The target was GrlR, a negative regulator of type III secretion.

Target sequence: MYEGLWTVEFISEMNRTGKGVIILTKDGRLLGGDSGYYYSGTYNIANDNKISGQVLVIRYNPNAMSVLGDKNNFKLYFTGQIDNLHLSATAKTQEMPQYTMKIIANRKADF

Starting binder sequence: MTKEEKKKRLKEIFSEAFEELEENFKKRIKEEKDEKEKKKLKKQLSKIEKQFDEIYQERLKDIDE

In silico complex, binder last:
């Protein structure tokens, strides 16, 4: 039901922002990117519209500054809420669990 | 919607999703002067293209069902 093209915005506690796009698939895959990073991961949706997942984030532009700092490859773990049009989540890495990032996504097309 | 209309819409959605990322990747590759790093970037783009195509092909099969 949540399969489609989504726009995403990443917001750090330091007010850094990033924008990208993702595709969510019916079988729980997530694929996307922005102007500096590529993301690949999985998600799961619980009965009460809770979404969780993990995403491998790979930097392809060495001049890109992530909302989580200066890392080339890292894994994000996220949890949040999702409906047919909106996704709101928080994410963090295992390496720096005290730093969180907010994820806001909006569905733009289904398939 | 007909199967042909679904396939056309699927292609448009996947083109929209990948187009900006692909353009940014290609620009980054063109600007890179280090041949070793340029090869690495081309390989990364190829992997991403393959992943998008795999999802696209899976959806095409679902439509033909």
């Amino acid at each position: 039901m949540y399969e489609g093209l989504w726009t995403v915005e990443f917001i750090s506690e330091m007010n850094r922002t990033g924008k990208g796009v993702i595709i969510l698939t019916k079988d729980g895959r997530l694929l996307g990117g922005d102007s500096g990073y590529y993301y690949s991961g999985t998600y799961n949706i619980a009965n009460d519209n809770k979404i969780s997942g993990q995403v491998l984030v790979i930097r392809y532009n060495p001049n890109a500054m992530s909302v989580l700092g200066d890392k080339n490859n890292f894994k994000l773990y996220f949890t949040g809420q999702i409906d047919n049009l909106h996704l709101s989540a928080t994410a963090k890495t295992q390496e720096m669990p005290q730093y969180t990032m907010k994820i806001i996504a909006n569905r733009k097309a289904d398939f | 919607m007909t199967k042909e209309e679904k396939k056309k819409r699927l292609k448009e959605i996947f083109s929209e999703a990948f187009e900006e990322l692909e353009e940014n990747f290609k620009k980054r590759i063109k600007e890179e002067k280090d041949e070793k790093e340029k090869k690495k970037l081309k390989k990364q783009l190829s992997k991403i293209e393959k992943q998008f195509d795999e999802i696209y092909q899976e959806r095409l099969k679902d439509i033909d069902e």

Every structure and outcome below was computed, not measured.

The first mutant carried Gln44Met, in the binder's second helix, where glutamine only grazed target Ile58 and Tyr60. Versus the parent sequence (the best design so far), it was predicted to bind about equally well and was not kept. Methionine settled against target Ile58, but binder Arg59 lost its salt bridge to target Glu3, perhaps offsetting the gain.

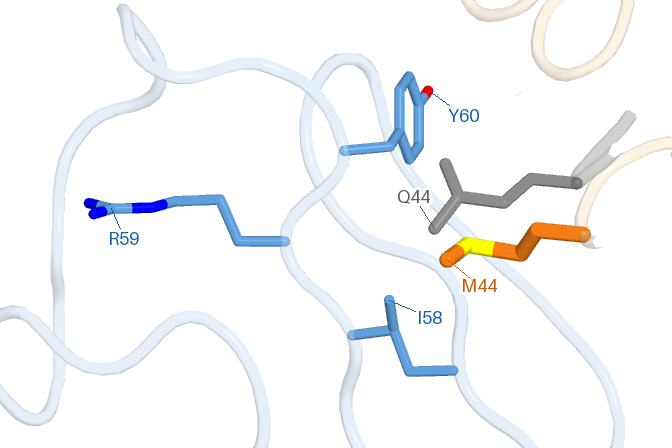
Gln44Met beside target Ile58, Arg59 and Tyr60, with the old side chain gray, the new one orange and target residues blue. In every panel, a dashed line is a polar contact in that particular model; the text follows the consensus of the predictions, so the two can differ.

Phe25Met+Arg28Phe altered the first helix, where Phe25 touched target Tyr60 and Arg28 lay against target Asn61 and Pro62. With the parent sequence as the baseline, the pair raised predicted affinity and was kept. Met25 reached target Tyr38 as well as Tyr60, and Phe28 added Tyr60 to arginine's contacts. Fuller nonpolar cover of these tyrosines probably helped, though neither substitution was tested alone.

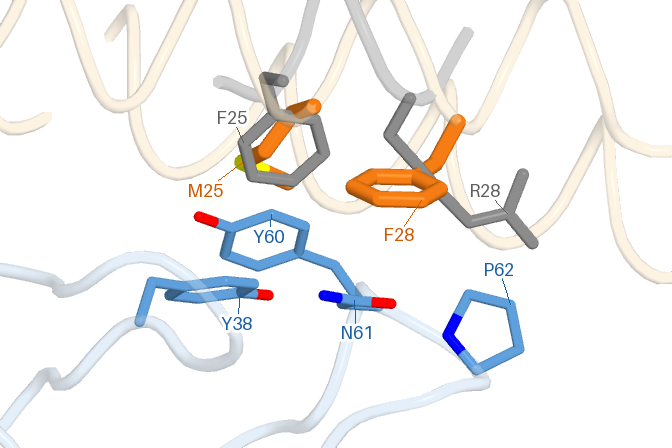
Phe25Met+Arg28Phe with target Tyr38, Tyr60, Asn61 and Pro62.

Phe52Ile replaced a second-helix ring that rested on target Ile23 and Leu31. The sequence containing it bound more tightly in the prediction and became the parent sequence. Ile52 retained only Leu31, but binder Phe18 now met both target residues. The smaller side chain may have made room for that ring.

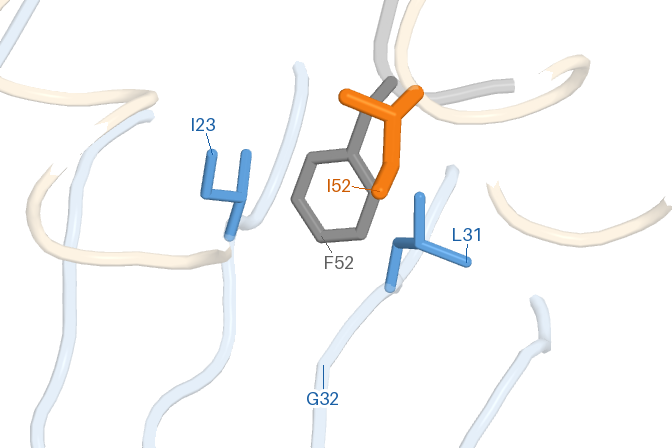
Phe52Ile with target Ile23, Leu31 and Gly32.

In Ile13Lys+Arg59Thr, the outgoing isoleucine had touched target Leu5, Ala109 and Phe111, while the arginine had leaned on Phe111 and hydrogen-bonded to its backbone. The pair amounted to a predicted downgrade and was dropped. Lys13 lost Phe111, and Thr59 touched it without the hydrogen bond. Either that missing bond or a charge in a nonpolar patch could have been responsible.

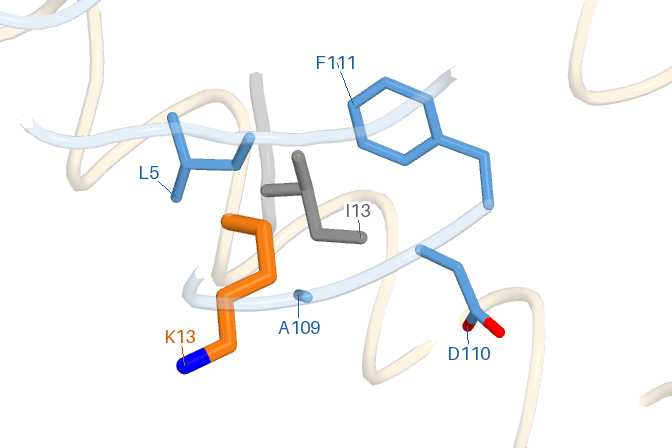
Ile13Lys with target Leu5, Ala109, Asp110 and Phe111.

Ile13Trp+Glu58Asp changed the same first-helix isoleucine and a glutamate that formed a salt bridge with target Arg29, close to target Asp27. With these substitutions, the binder was expected to bind far less tightly, so the parent sequence stayed. Trp13 traded target Leu5 for Asp110, Asp58 made no lasting contact, and binder Arg59 lost its backbone hydrogen bond. Tryptophan was plausibly too bulky and aspartate too short.

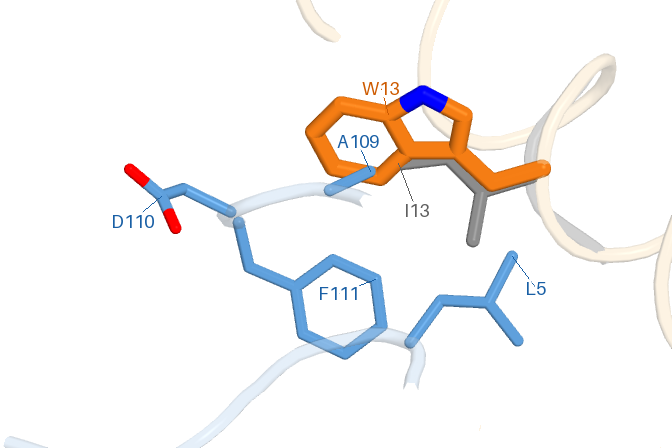
Ile13Trp with target Leu5, Ala109, Asp110 and Phe111.

Ile13Tyr+Ala17Tyr+Gln44Leu replaced that isoleucine again, along with an alanine on target Ile23 and a glutamine now on target Tyr38. Scored against the parent sequence, its predicted binding was judged far worse, and it was discarded. Tyr13 lost target Leu5, Tyr17 left Ile23 for target Leu5, Thr7 and Val21, and Leu44 added target Ile58. Binder Leu21 and Met25 both left Tyr38, suggesting that the two new rings displaced the first helix.

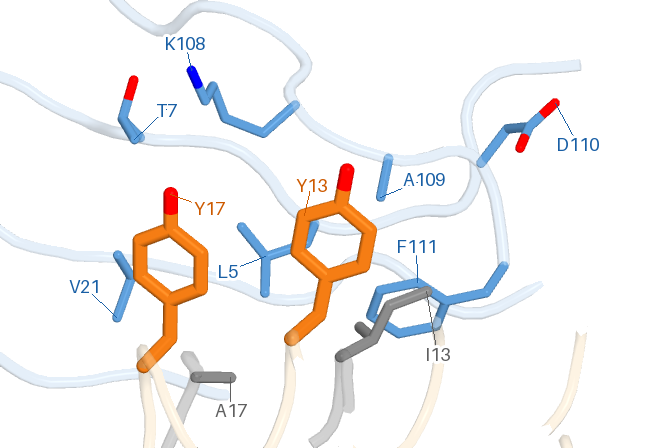
Ile13Tyr+Ala17Tyr with target Leu5, Thr7, Val21, Ala109 and Phe111.

Phe28Gly+Arg59Glu removed the ring lying on target Tyr60, Asn61 and Pro62 and the arginine bonded to target Phe111. Versus the parent sequence, the mutant was predicted to bind worse and was set aside. Gly28 had no stable partner, while Glu59 touched target Thr25 and Phe111 near the like charge of Asp27. Lost loop contacts, glycine's weak helix propensity or charge repulsion could each have contributed.

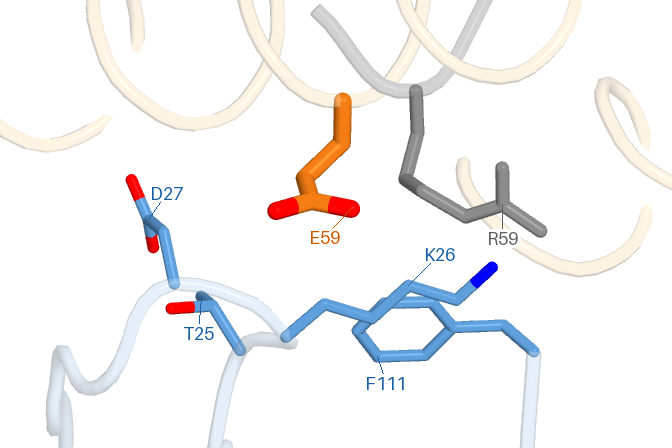
Arg59Glu with target Thr25, Lys26, Asp27 and Phe111.

Leu21Phe+Phe28Glu exchanged a leucine nestled among target Gly33, Tyr38 and Tyr60, plus the same loop-covering ring. Taking the parent sequence as the baseline, it lowered computed affinity sharply and was dropped. Phe21 lost target Gly33, and Glu28 lost target Pro62. A rigid ring may have fitted poorly over the glycine, and glutamate offered the loop less nonpolar surface.

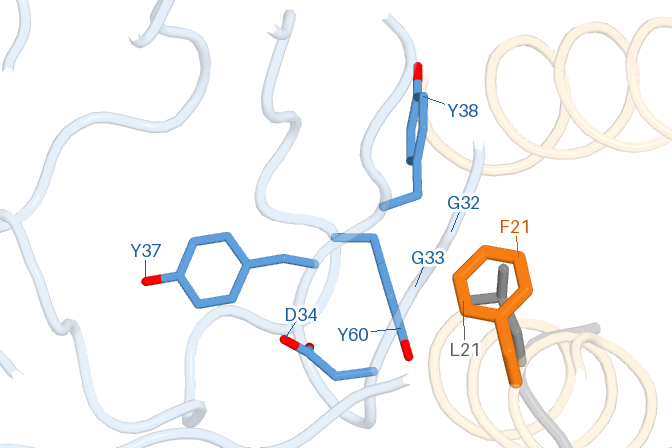
Leu21Phe with target Gly32, Gly33, Tyr38 and Tyr60.

Ile55Ala+Arg59Glu trimmed a second-helix isoleucine on target Thr25 and Leu31 and again replaced the arginine at target Phe111. The sequence containing both was modelled as binding more tightly and was carried forward. Ala55 only skimmed the surface, but Glu59 touched Thr25 and Phe111 and hydrogen-bonded to the backbone of target Lys26, a residue that binder Asp62 now also met. Alanine may have let the helix settle closer. Glu59 had also appeared in a losing pair, so its partner substitution evidently mattered.

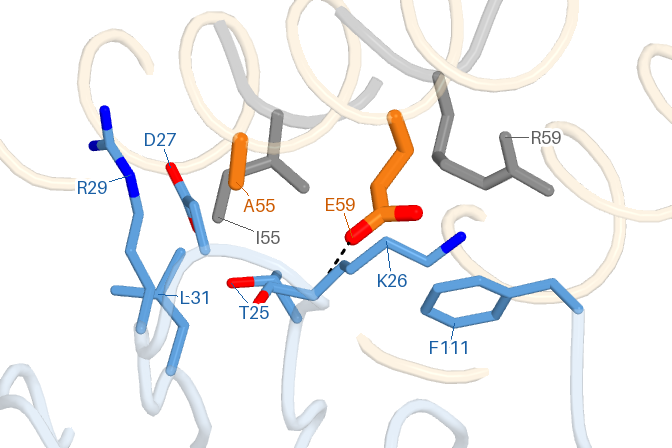
Ile55Ala+Arg59Glu with target Thr25, Lys26, Arg29, Leu31 and Phe111.

Leu10Gln+Ile52Ala changed a leucine against target Phe111 and an isoleucine that by now only brushed target Leu31. This was a large predicted downgrade, and neither was kept. The binder could no longer be placed reliably on the target, so contacts offered no explanation. Losing two sizeable hydrophobic side chains might have weakened the interface or the binder's own core.

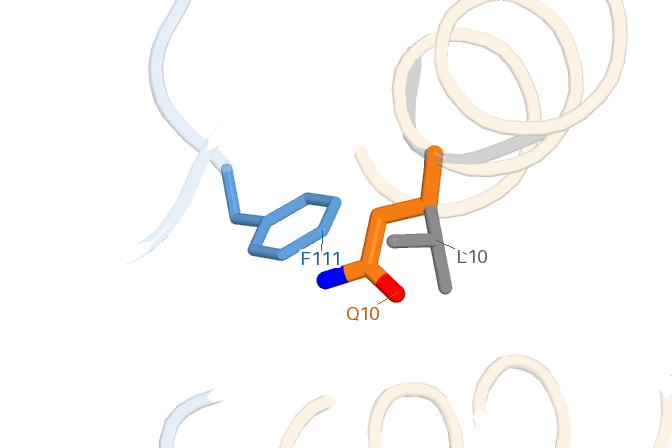
Leu10Gln with target Phe111.

Gln51Glu+Asp62Asn altered a glutamine hydrogen-bonded to target Ser40 and an aspartate salt-bridged to target Lys26. With this pair, the binder was expected to bind about as tightly, and the parent sequence stood. Glu51 bonded to both target Tyr38 and Ser40, while Asn62 touched Lys26 without the charge pairing. Gain and loss may have cancelled.

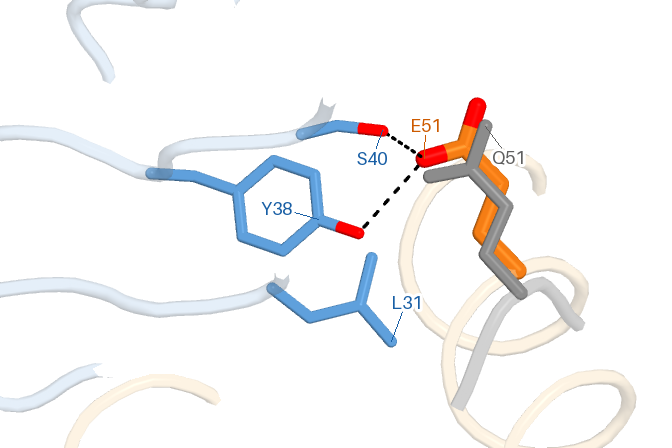
Gln51Glu with target Leu31, Tyr38 and Ser40.

Met25Phe+Glu59Met replaced the methionine spanning target Tyr38 and Tyr60 and the glutamate engaging target Thr25, Lys26 and Phe111. Its computed binding was judged far worse than that of the parent sequence, and it was rejected. No dependable binding arrangement emerged. Methionine's side chain could not have reproduced the bond to Lys26, and Phe25 had earlier reached only Tyr60, so both sites may have suffered.

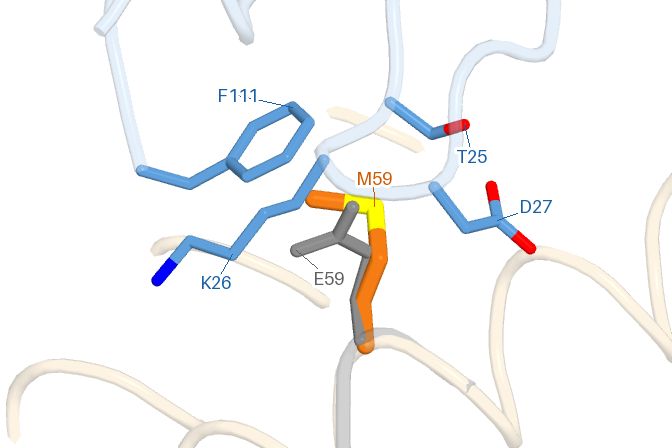
Glu59Met, laid onto the earlier design's pose, with target Thr25, Lys26, Asp27 and Phe111.

Leu21Ile+Met25Phe+Asp62Tyr changed two residues covering target Tyr38 and Tyr60, plus the aspartate paired with target Lys26. Versus the parent sequence, it was predicted to bind far worse and was discarded. Ile21 touched only target Gly32 and Gly33, Phe25 only Tyr60, and Tyr62 met Lys26 without a salt bridge. Binder Phe18 also left target Ile23, Leu31 and Gly32. Poorer cover of this hydrophobic face seemed the likely cost.

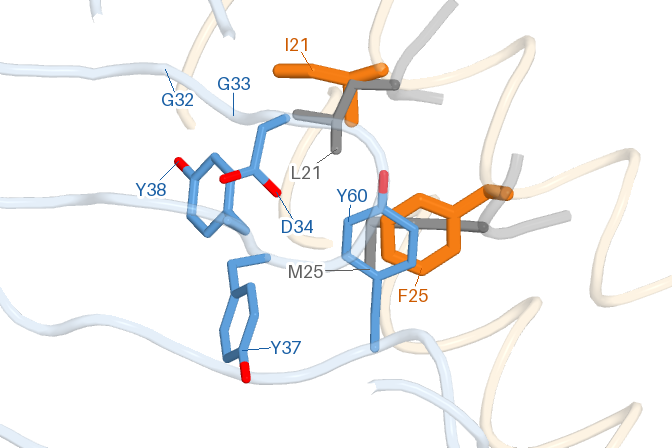
Leu21Ile+Met25Phe with target Gly32, Gly33, Tyr38 and Tyr60.

Ile48Phe+Gln51Glu+Glu54Asp altered second-helix residues that respectively touched target Tyr38, hydrogen-bonded to target Ser40 and formed a salt bridge with target Arg29. Relative to the parent sequence, it raised predicted affinity, and all three were kept. Phe48 and Glu51 held the same partners, while Asp54 only grazed Arg29, which binder Ala55 now contacted. An aromatic neighbor may have suited Tyr38, but the contacts did not clearly explain the gain.

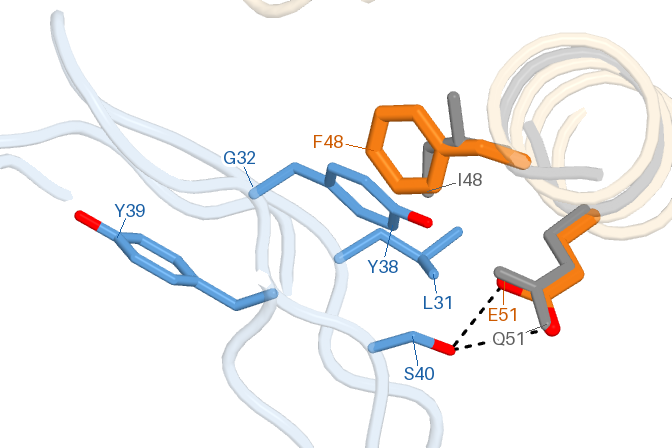
Ile48Phe+Gln51Glu with target Leu31, Tyr38, Tyr39 and Ser40.

Phe14Leu+Phe28Met removed two first-helix rings, one bridging target Ile23 and Phe111, the other on target Tyr60, Asn61 and Pro62. The sequence containing them bound far more loosely in the prediction and was dropped. Leu14 lost Phe111, Met28 lost Pro62, and binder Ala17 came off Ile23. Leucine was probably too short to bridge its site, although its effect was not isolated.

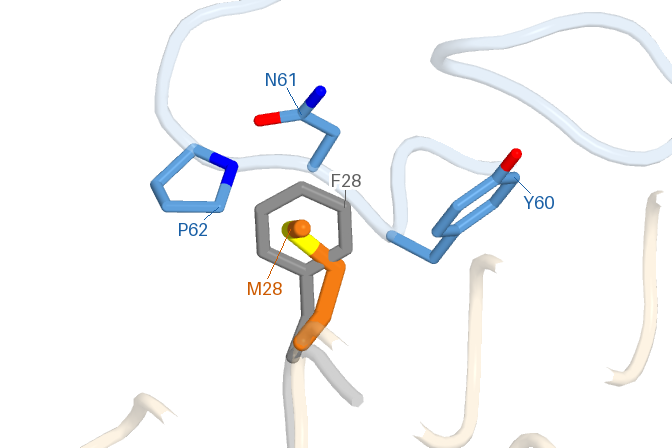
Phe28Met with target Tyr60, Asn61 and Pro62.

Ile13Val+Phe28Gln shortened an isoleucine then touching target Ala109 and Phe111 and replaced the same ring on the target's Tyr60 loop. The pair was a predicted upgrade and became the parent sequence. Val13 kept both partners, Gln28 held target Tyr60 and Asn61 but not Pro62, and binder Leu41 regained Tyr60. The contacts gave no clear cause, but a ring at binder position 28 was apparently dispensable.

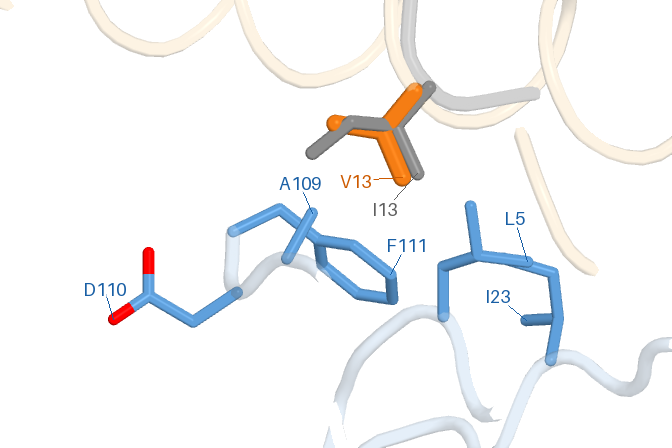
Ile13Val with target Leu5, Ile23, Ala109, Asp110 and Phe111.

Ala17Ser+Glu51Asp changed the alanine on target Ile23 and the glutamate bonded to target Ser40. With both, the binder was expected to bind far less tightly, and neither was retained. Ser17 still touched Ile23, but Asp51 lost the hydrogen bond, and binder Glu16 left target Leu5. Aspartate probably lacked the reach, and a hydroxyl may have been costly to bury against isoleucine.

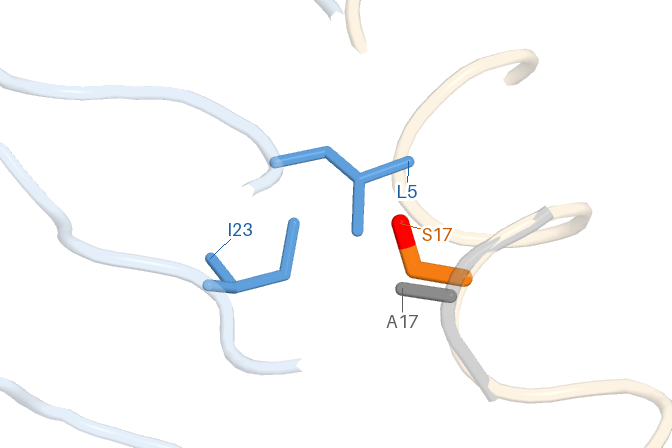
Ala17Ser with target Leu5 and Ile23.

Phe14His+Leu21Glu replaced the ring on target Ile23 and Phe111 and the leucine on target Gly33, Tyr38 and Tyr60. Scored against the parent sequence, its modelled binding was judged far worse, and it was rejected. The prediction found no trustworthy placement for the binder. Polar side chains at two hydrophobic anchors presumably gave up favorable burial.

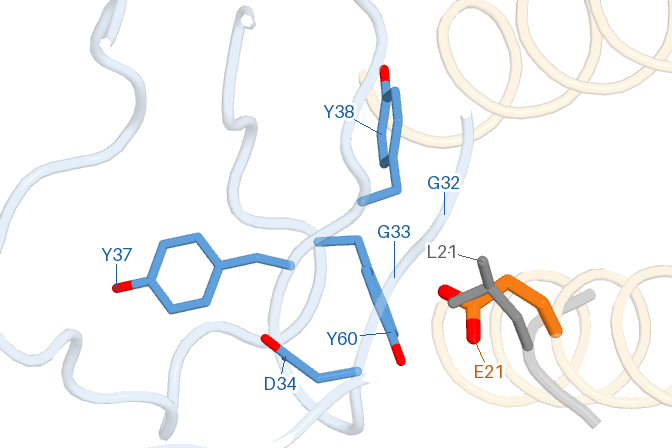
Leu21Glu, laid onto the earlier design's pose, with target Gly33, Asp34, Tyr38 and Tyr60.

The best design was the mutant that added Ile13Val+Phe28Gln. It had a confidently modelled interface and was predicted to bind far better than the start, from which it differed by Ile13Val+Phe25Met+Arg28Gln+Ile48Phe+Gln51Glu+Phe52Ile+Glu54Asp+Ile55Ala+Arg59Glu.

Final binder sequence: MTKEEKKKRLKEVFSEAFEELEENMKKQIKEEKDEKEKKKLKKQLSKFEKEIDDAYQEELKDIDE

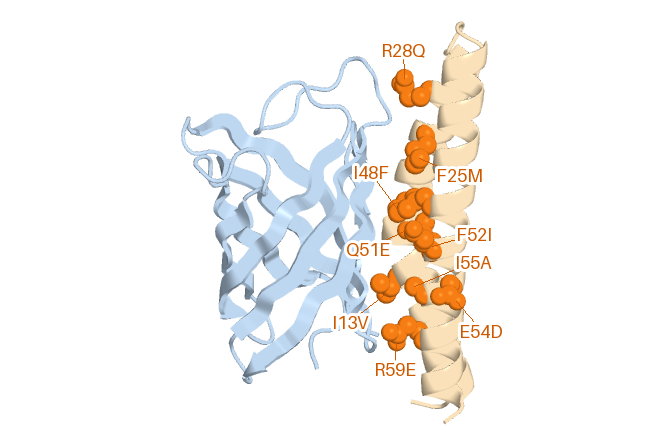
The final complex, with the target pale blue, the binder pale orange and side chains that differ from the start as orange spheres.

The predictions favored a hydrophobic first helix with closely fitted side chains: binder Leu10, Val13 and Phe14 around target Phe111, binder Ala17 and Phe18 on target Ile23, and binder Leu21 and Met25 across target Tyr38 and Tyr60. Phenylalanine or glutamine served at binder position 28. On the second helix, they favored an aromatic residue at 48, isoleucine over phenylalanine at 52 and a small residue at 55. Polar contacts bordered this face, with binder Glu51 bonded to target Ser40, binder Glu59 to the target's Lys26 backbone, and binder Arg9, Asp54 and Asp62 paired with target Asp110, Arg29 and Lys26, respectively.

The predictions disfavored bulky or charged residues at binder position 13, tyrosine or serine at 17, polar residues at 10, 14 or 21, reshaping Leu21, restoring Phe25, and shortening Phe14, Glu51 or Glu58. Apart from Phe52Ile, these preferences came from combined substitutions, so each position's share remained an inference.